A nanobody against a thioesterase-like domain

The surface this nanobody covers, on a fluoroacetyl-CoA-specific thioesterase-like domain-containing protein, takes in a central helix, the neighbouring strands and loops, and the C-terminal helix. All structures and binding effects described here are computed, and none has been measured.

Target sequence: MSRLRPGLVGEVEAEVTEGMLAPGGRRVLSTPSMIGLMEGASTRAVDHLLPEGWLTVGYLVNVRHLAAAPLGSRVRARAELIEADGRRLVFRVEAWQGDKKLGEGIHERRIVELRRFLERAGGQ

Starting nanobody: EVQLVESGGGQVETGGSLRLSCQASGSTFVIQLMAWFRQRPGKEREFVATIILSKPTRTYGSSVKGRFTISRDNAKSTVYLQMNSLKPEDTAVYYCYALYGRAGSWGQGTQVTVSS

Backbone model:
């Protein structure tokens, strides 16, 4: 059961807060924050299934931001693993406010060993 | 964006103890791990300790294993570094790090000075 298979799903729900807003005074969820929720959903789909000492890190984000979600609204991100090829993981990602799709696209993550990752984070 | 605030640094005599804290705030990102690094005078930043937040995995650098303990507050995004049996070579700026997504955030650092 340690192998990842397409169909795994992760979700994140959040309220849009002031720190998540787009620039320019529109008071709506920013594209970077929507992407952050999608990445969080992706980690929730798979990271708990990895062997001890392993985790995933983001590699590629290719998404469209389709609609605004105002400050204070409840939004959710959903990630579904659609491909697992060695250490390469590909997710279909979506973000929603109720029935309104806020964004969608593809997110890739790489499975990495914790020891090597920490060495690079600290020593580069 | 995740903001990290370290506290608990200071001056202590050899053999003493200090407890560092790092509080993460300001974001709804899923934090995958939190860690402590340090930069000793004239040296490169080095790994000290880490804890994975999704599972109870803790890892320590060889120079601090057995003397330092990383722990977390389950109710908050806060981690602690209990530093016991401190030595002059532990003198450094200690940095908190949090990983979320592709990159992470660093704190501003807190000075720990261990006198002879």
């Amino acid at each position: 059961m340690s192998r990842l298979r397409p169909g795994l799903v992760g979700e994140v729900e959040a309220e849009v807060t002031e720190g998540m807003l787009a620039p320019g005074g529109r008071r709506v969820l920013s594209t970077p924050s929507m992407i952050g929720l999608m990445e969080g959903a992706s980690t929730r789909a798979v990271d708990h299934l990895l062997p001890e000492g392993w985790l995933t890190v983001g590699y590629l984000v290719n998404v469209r931001h389709l609609a605004a979600a105002p400050l204070g609204s409840r939004v959710r991100a959903r990630a579904e693993l659609i491909e697992a090829d060695g250490r390469r993981l590909v997710f279909r990602v979506e973000a929603w406010q109720g029935d309104k799709k806020l964004g969608e696209g593809i997110h890739e993550r790489r499975i990495v060993e914790l020891r090597r990752f920490l060495e690079r984070a600290g020593g580069q | 964006e995740v903001q990290l605030v370290e506290s608990g640094g200071g001056q202590v005599e050899t053999g003493g103890s200090l407890r560092l804290s790092c509080q993460a705030s300001g974001s709804t990102f899923v934090i995958q791990l939190m860690a402590w690094f340090r930069q000793r005078p004239g040296k490169e930043r080095e790994f000290v300790a880490t804890i994975i937040l999704s599972k109870p995995t803790r890892t320590y650098g060889s120079s601090v294993k057995g003397r330092f303990t990383i722990s977390r507050d389950n109710a908050k995004s806060t981690v602690y570094l209990q530093m016991n049996s401190l030595k002059p070579e532990d003198t450094a700026v200690y940095y908190c790090y949090a990983l979320y997504g592709r990159a992470g955030s660093w704190g501003q650092g807190t000075q720990v000075t261990v006198s002879s």

Numbering runs sequentially along each chain and follows no antibody scheme. Every mutation is in the binder, and each mutant is built on and compared with the reference, the best design so far.

1. What comes of pairing p.Thr28Leu in CDR1 with p.Thr57Arg in CDR2? Thr28 grazes target Ala14, Met20 and Leu37, while Thr57 rests on target Glu52. Computed binding goes down, and the starting design remains the reference. Leu28 finds no steady partner, and Arg57 hydrogen-bonds to the target backbone at Asp47 and Leu50. Either change could be responsible.

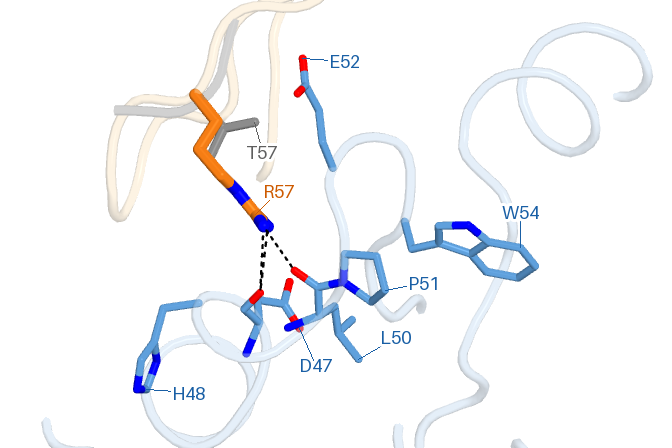
p.Thr57Arg near target Asp47, Leu50 and Glu52, with the old binder laid onto the new pose (old side chain gray, new one orange, target residues blue). The close-ups each come from a single predicted structure, whose polar contacts are dashed; the text counts only contacts that most of the models share.

2. How do p.Ile52Met in CDR2 and p.Leu99Phe in CDR3 fare? The old side chains lie against target Leu114 and Phe117, respectively. Predicted affinity increases greatly, and this mutant becomes the reference. Both keep those partners and reach target Leu55, with Phe99 also touching Val57. Binder Gly101 gains backbone hydrogen bonds to target Gly58 and Arg109. Fuller burial of a hydrophobic patch probably helps, though the credit belongs to the pair.

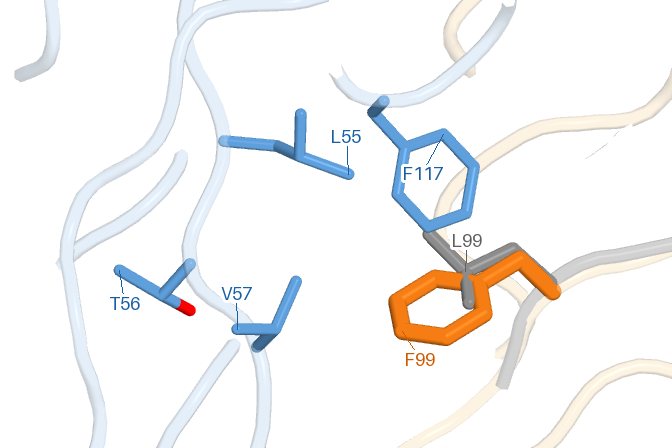
p.Leu99Phe with target Leu55, Val57 and Phe117.

3. What does p.Tyr97Pro do in CDR3, where the tyrosine meets target Phe117 and Ala121? The mutant is a far poorer predicted binder. Pro97 has no lasting contact, and binder Phe99 slips off target Leu55. Proline removes both the ring and a backbone NH, which may unsettle the base of the loop.

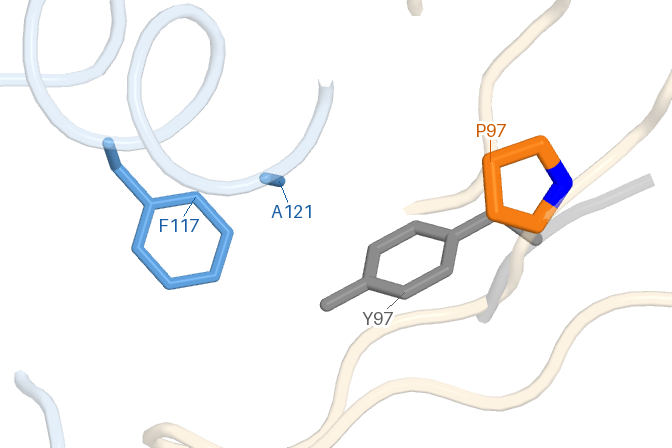
p.Tyr97Pro with target Phe117 and Ala121.

4. Val30 in CDR1 sits on target Gly40 and Arg44, and Met52 on target Leu55 and Leu114, so what follows from p.Val30Tyr with p.Met52Leu? Predicted affinity decreases. Tyr30 lies on target Gly36 instead, and Leu52 keeps only Leu114. The ring may be too large for valine's place, or leucine too short to span the patch.

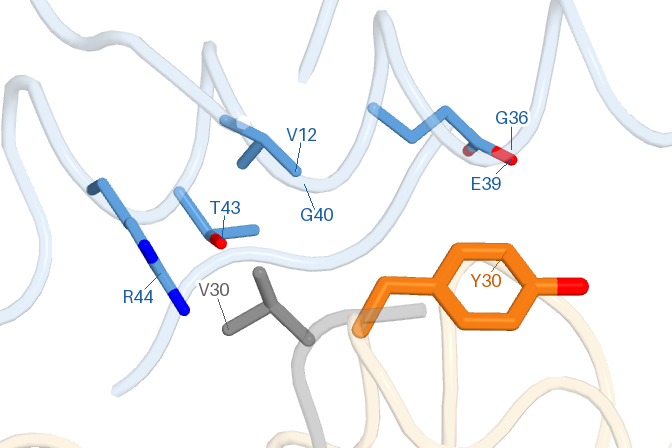
p.Val30Tyr with target Gly36, Gly40 and Arg44.

5. How does p.Phe29Ile compare with the CDR1 phenylalanine that covers target Ser33 and Gly36? Computed binding goes down. Ile29 merely brushes target Glu13, Ala14, Leu37 and Arg44. Glycine leaves a flat spot on a helix, which a ring probably covers better than a branched side chain.

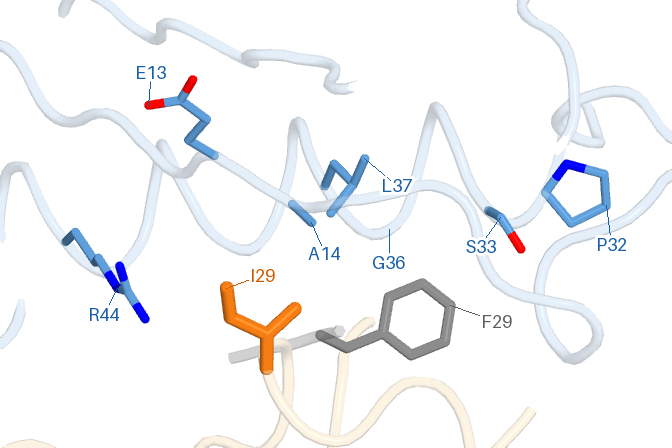
p.Phe29Ile with target Ser33, Gly36 and Leu37.

6. And p.Phe29Leu with p.Leu33Tyr, also in CDR1? Phe29 covers target Ser33 and Gly36, and Leu33 touches target Phe117. This is a much poorer predicted binder. Leu29 retains only Gly36, while Tyr33 reaches target Leu55, Leu114 and Leu118. Hydrogen bonds from binder Gln32 to target Arg109 and binder Gly101 to target Gly58 disappear, suggesting that the added bulk may displace its neighbours.

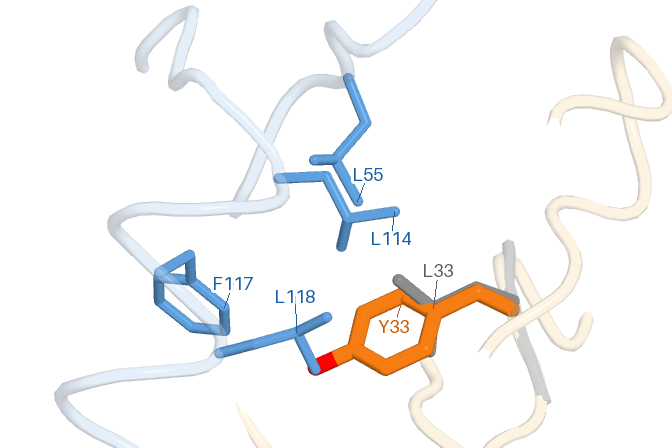
p.Leu33Tyr with target Leu55, Leu114, Phe117 and Leu118.

7. What happens with p.Lys55Gln in CDR2 and p.Gly101Glu in CDR3? Lys55 hydrogen-bonds to the backbone of target Leu50, and the Gly101 backbone to target Gly58 and Arg109. Predicted affinity decreases sharply. Gln55 switches to the backbone of target Asp47. Glu101 forms a salt bridge with target Arg109 but also presses against the acidic target Glu39, so repulsion or lost backbone freedom may outweigh the gain.

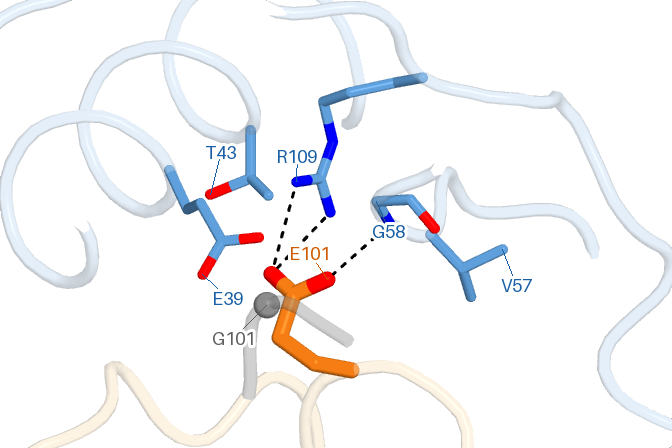
p.Gly101Glu with target Glu39, Gly58 and Arg109.

8. What about p.Phe29Met, at the ring over target Ser33 and Gly36, with p.Thr50Gln, at a CDR2 contact with target Leu118? Computed binding goes down steeply. The complex cannot be modelled with confidence, so there are no reliable contacts to explain the drop.

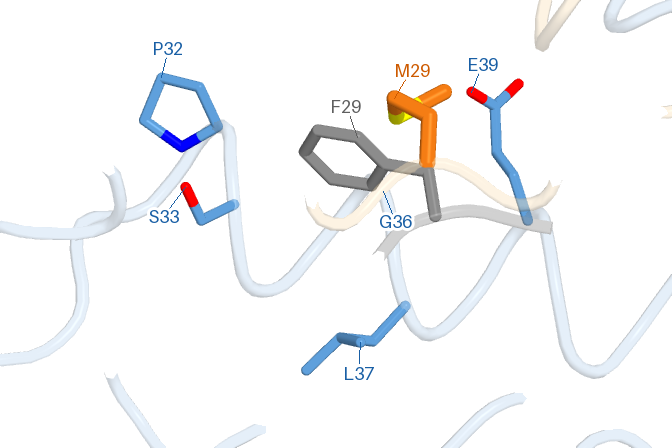
p.Phe29Met with target Ser33, Gly36 and Leu37.

9. Thr28 now rests on target Ala14 and Met20, while Thr57 skims target Glu52 and Gly53; what do p.Thr28Val and p.Thr57Ser change? Predicted affinity is about level, and the reference stays. Val28 makes no steady contact, but binder Phe29 spreads onto target Val12, Met20 and Leu37, and Ser57 hydrogen-bonds to target Glu52. Gains and losses may cancel.

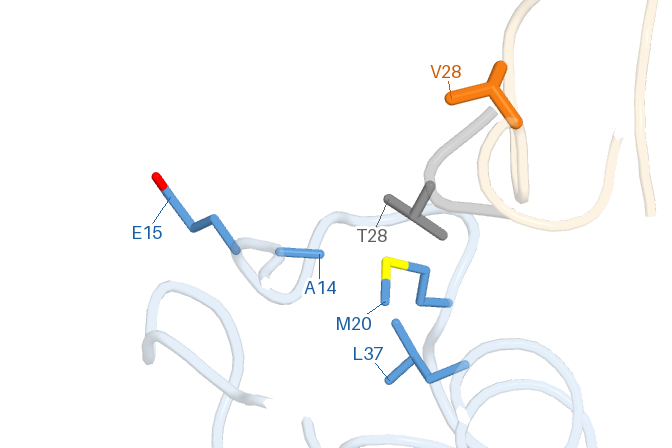
p.Thr28Val with target Ala14, Met20 and Leu37.

10. What is the effect of p.Ser54Arg in CDR2 with p.Tyr97Lys? Ser54 lies against target Asp47, and Tyr97 against target Phe117 and Ala121. The result is a poorer predicted binder. The pose shifts, with Arg54 beside the similarly charged target Arg44 and Lys97 bonding to the backbone of target Ala121. Repulsion and the missing ring are both plausible causes.

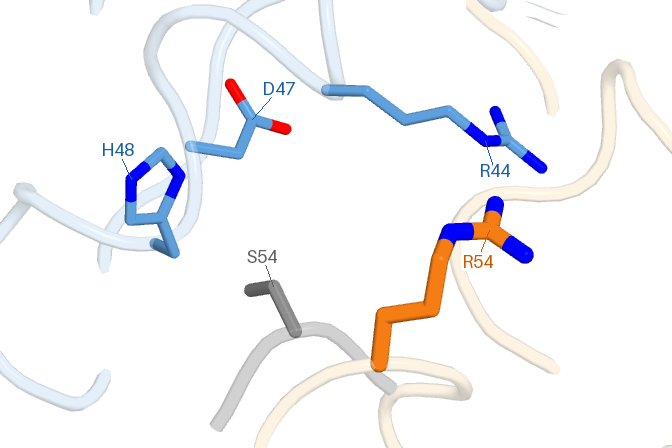
p.Ser54Arg with target Arg44, Asp47 and His48.

11. What if the ring changes places, through p.Leu33Phe and p.Tyr97Leu? Both old residues touch target Phe117, and Tyr97 also meets Ala121. Computed binding goes down a long way. Leu97 hardly reaches Ala121. Phe33 contacts target Leu55, Leu114 and Leu118, but binder Gln32 and Gly101 lose hydrogen bonds, much as with Tyr33. A ring at position 33 may crowd the interface.

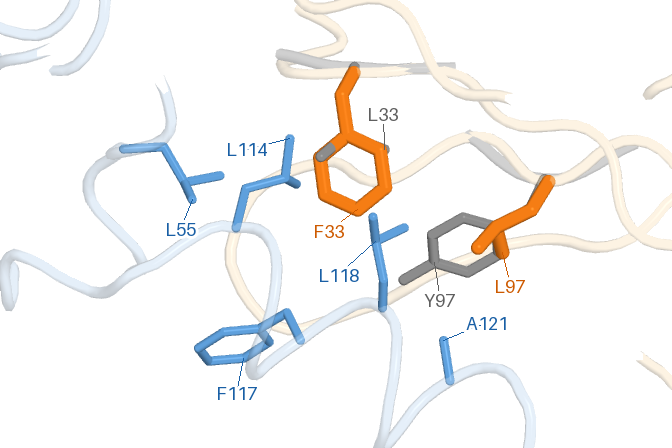
p.Leu33Phe and p.Tyr97Leu with target Leu55, Leu114, Phe117, Leu118 and Ala121.

12. How do the CDR2 mutations p.Ser54Ala and p.Thr59Phe turn out? Ser54 touches target Asp47, and Thr59 only grazes target Leu114. Predicted affinity increases, and both join the reference. Ala54 fits against target Asp47 and His48, while Phe59 settles on target Gly53 and Leu114. Extra nonpolar packing probably helps, though neither mutation is tested alone.

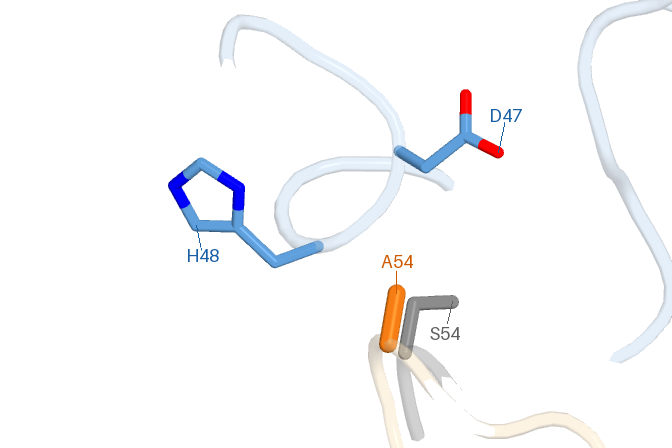
p.Ser54Ala with target Asp47 and His48.

13. Arg102 in CDR3 touches target Gly58 and forms a salt bridge with target Glu39, so what does p.Arg102Ser do? The mutant is a better predicted binder and becomes the reference. Ser102 hydrogen-bonds to Glu39 and stays on Gly58. A short hydroxyl-bearing side chain may engage the acid without the cost of immobilising a long arginine.

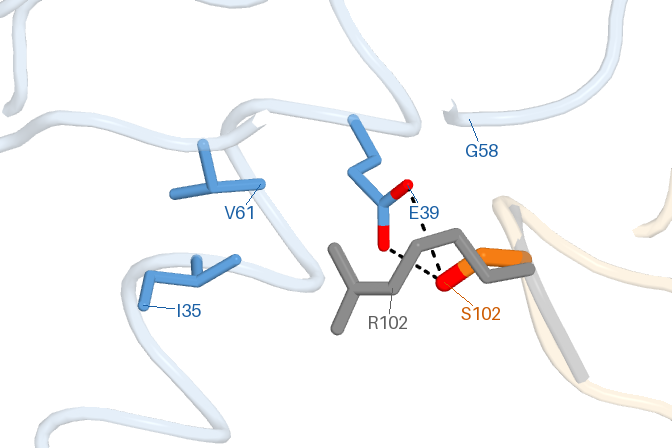
p.Arg102Ser with target Glu39 and Gly58.

14. Where do p.Lys55Arg and p.Tyr97Val lead? Lys55 bonds to the backbone of target Leu50 near the positive target Arg3, and Tyr97 rests on target Ala121. Predicted affinity decreases greatly. Arg55 keeps the backbone bond, whereas Val97 loses steady contact. Tyrosine's removal is the likelier cause, since every mutant lacking it fares worse.

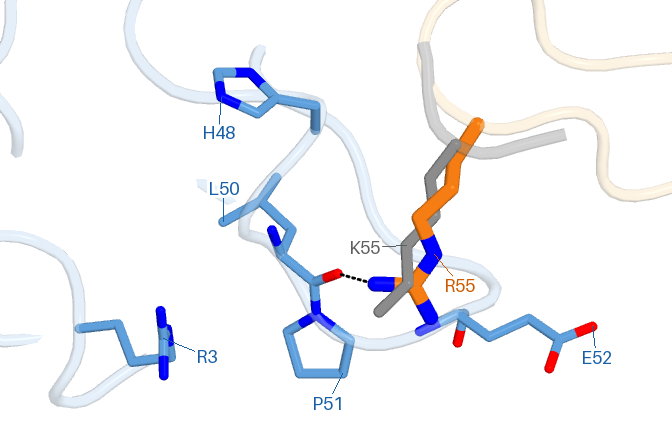
p.Lys55Arg with target Arg3, Leu50 and Glu52.

15. What results from p.Thr57Glu with p.Phe99Ser? Thr57 touches target Glu52, and Phe99 spans target Leu55, Val57 and Phe117. Computed binding goes down markedly. Glu57 sets its negative charge beside Glu52, and Ser99 keeps only Phe117. Repulsion and an uncovered hydrophobic patch could both contribute.

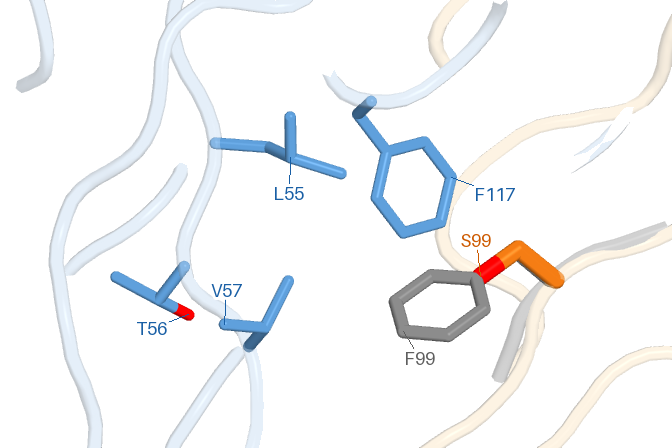
p.Phe99Ser with target Leu55, Val57 and Phe117.

16. Ser102 bonds to target Glu39 and lies on target Gly58; how does p.Ser102Gly compare? It is a poorer predicted binder. Gly102 reaches Glu39 through its backbone, but binder Gly101 loses its bonds to target Gly58 and Arg109. With no side chain here, the loop may be too loose.

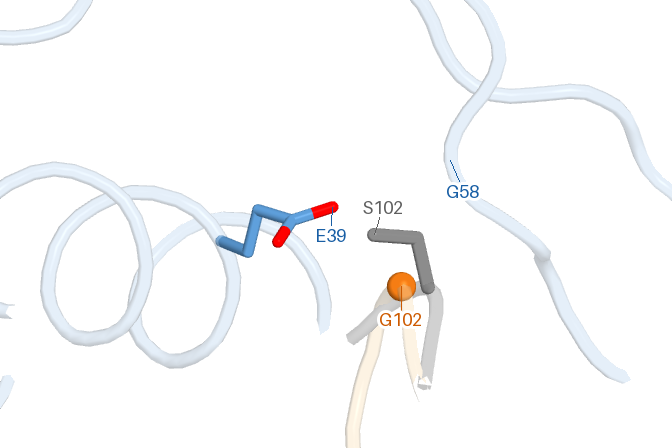
p.Ser102Gly with target Glu39 and Gly58.

17. What does p.Thr57His make of the threonine's contact with target Glu52? Computed binding is essentially unchanged, so the reference stands. His57 keeps that contact and adds a hydrogen bond, while binder Lys55 loses its bond to target Leu50, perhaps an even trade.

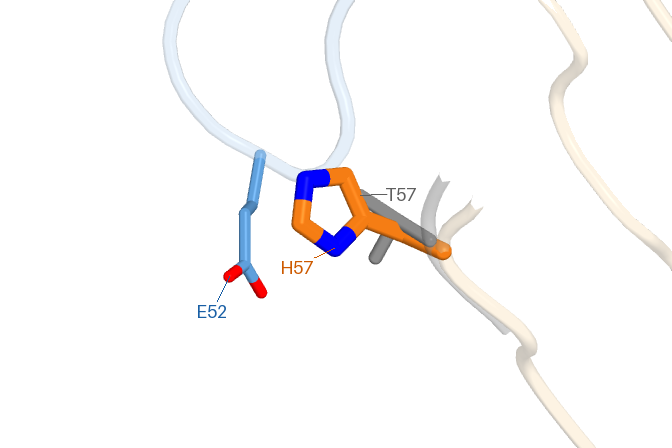
p.Thr57His with target Glu52.

The best design is mutant 13, which carries p.Ile52Met, p.Ser54Ala, p.Thr59Phe, p.Leu99Phe and p.Arg102Ser. It is a far better predicted binder than the starting nanobody, with a confidently modelled interface.

Final nanobody: EVQLVESGGGQVETGGSLRLSCQASGSTFVIQLMAWFRQRPGKEREFVATIMLAKPTRFYGSSVKGRFTISRDNAKSTVYLQMNSLKPEDTAVYYCYAFYGSAGSWGQGTQVTVSS

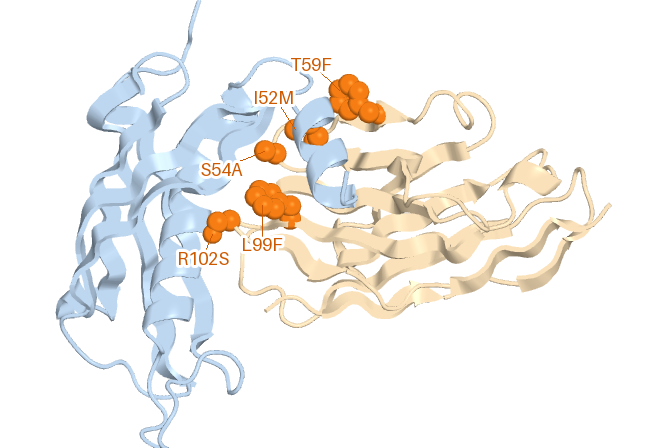
The whole final complex, with the target pale blue, the binder pale orange and side chains that differ from the start as orange spheres.

The predictions favor hydrophobic cover for target Leu55, Val57, Leu114, Phe117 and Leu118. Binder Met52, Phe59 and Phe99 supply it alongside Leu33, Thr50 and framework Phe37 and Phe47. They also favor keeping binder Tyr97 against target Ala121, and binder Phe29 and the compact Val30 over the helix bearing target Gly36 and Gly40.

At the polar contacts, the models favor small binder residues: Ala54 beside target Asp47 and His48, Gly101 bonding through its backbone to target Gly58 and Arg109, and Ser102 at target Glu39. Binder Gln32, never varied, bonds to target Asp47, Thr56 and Arg109, while binder position 57 tolerates histidine and apparently serine.

The predictions disfavor replacing the binder's rings at 29, 97 or 99, adding one at 33, or placing like charges beside target Glu39, Arg44 or Glu52, although most of this evidence comes from paired mutations.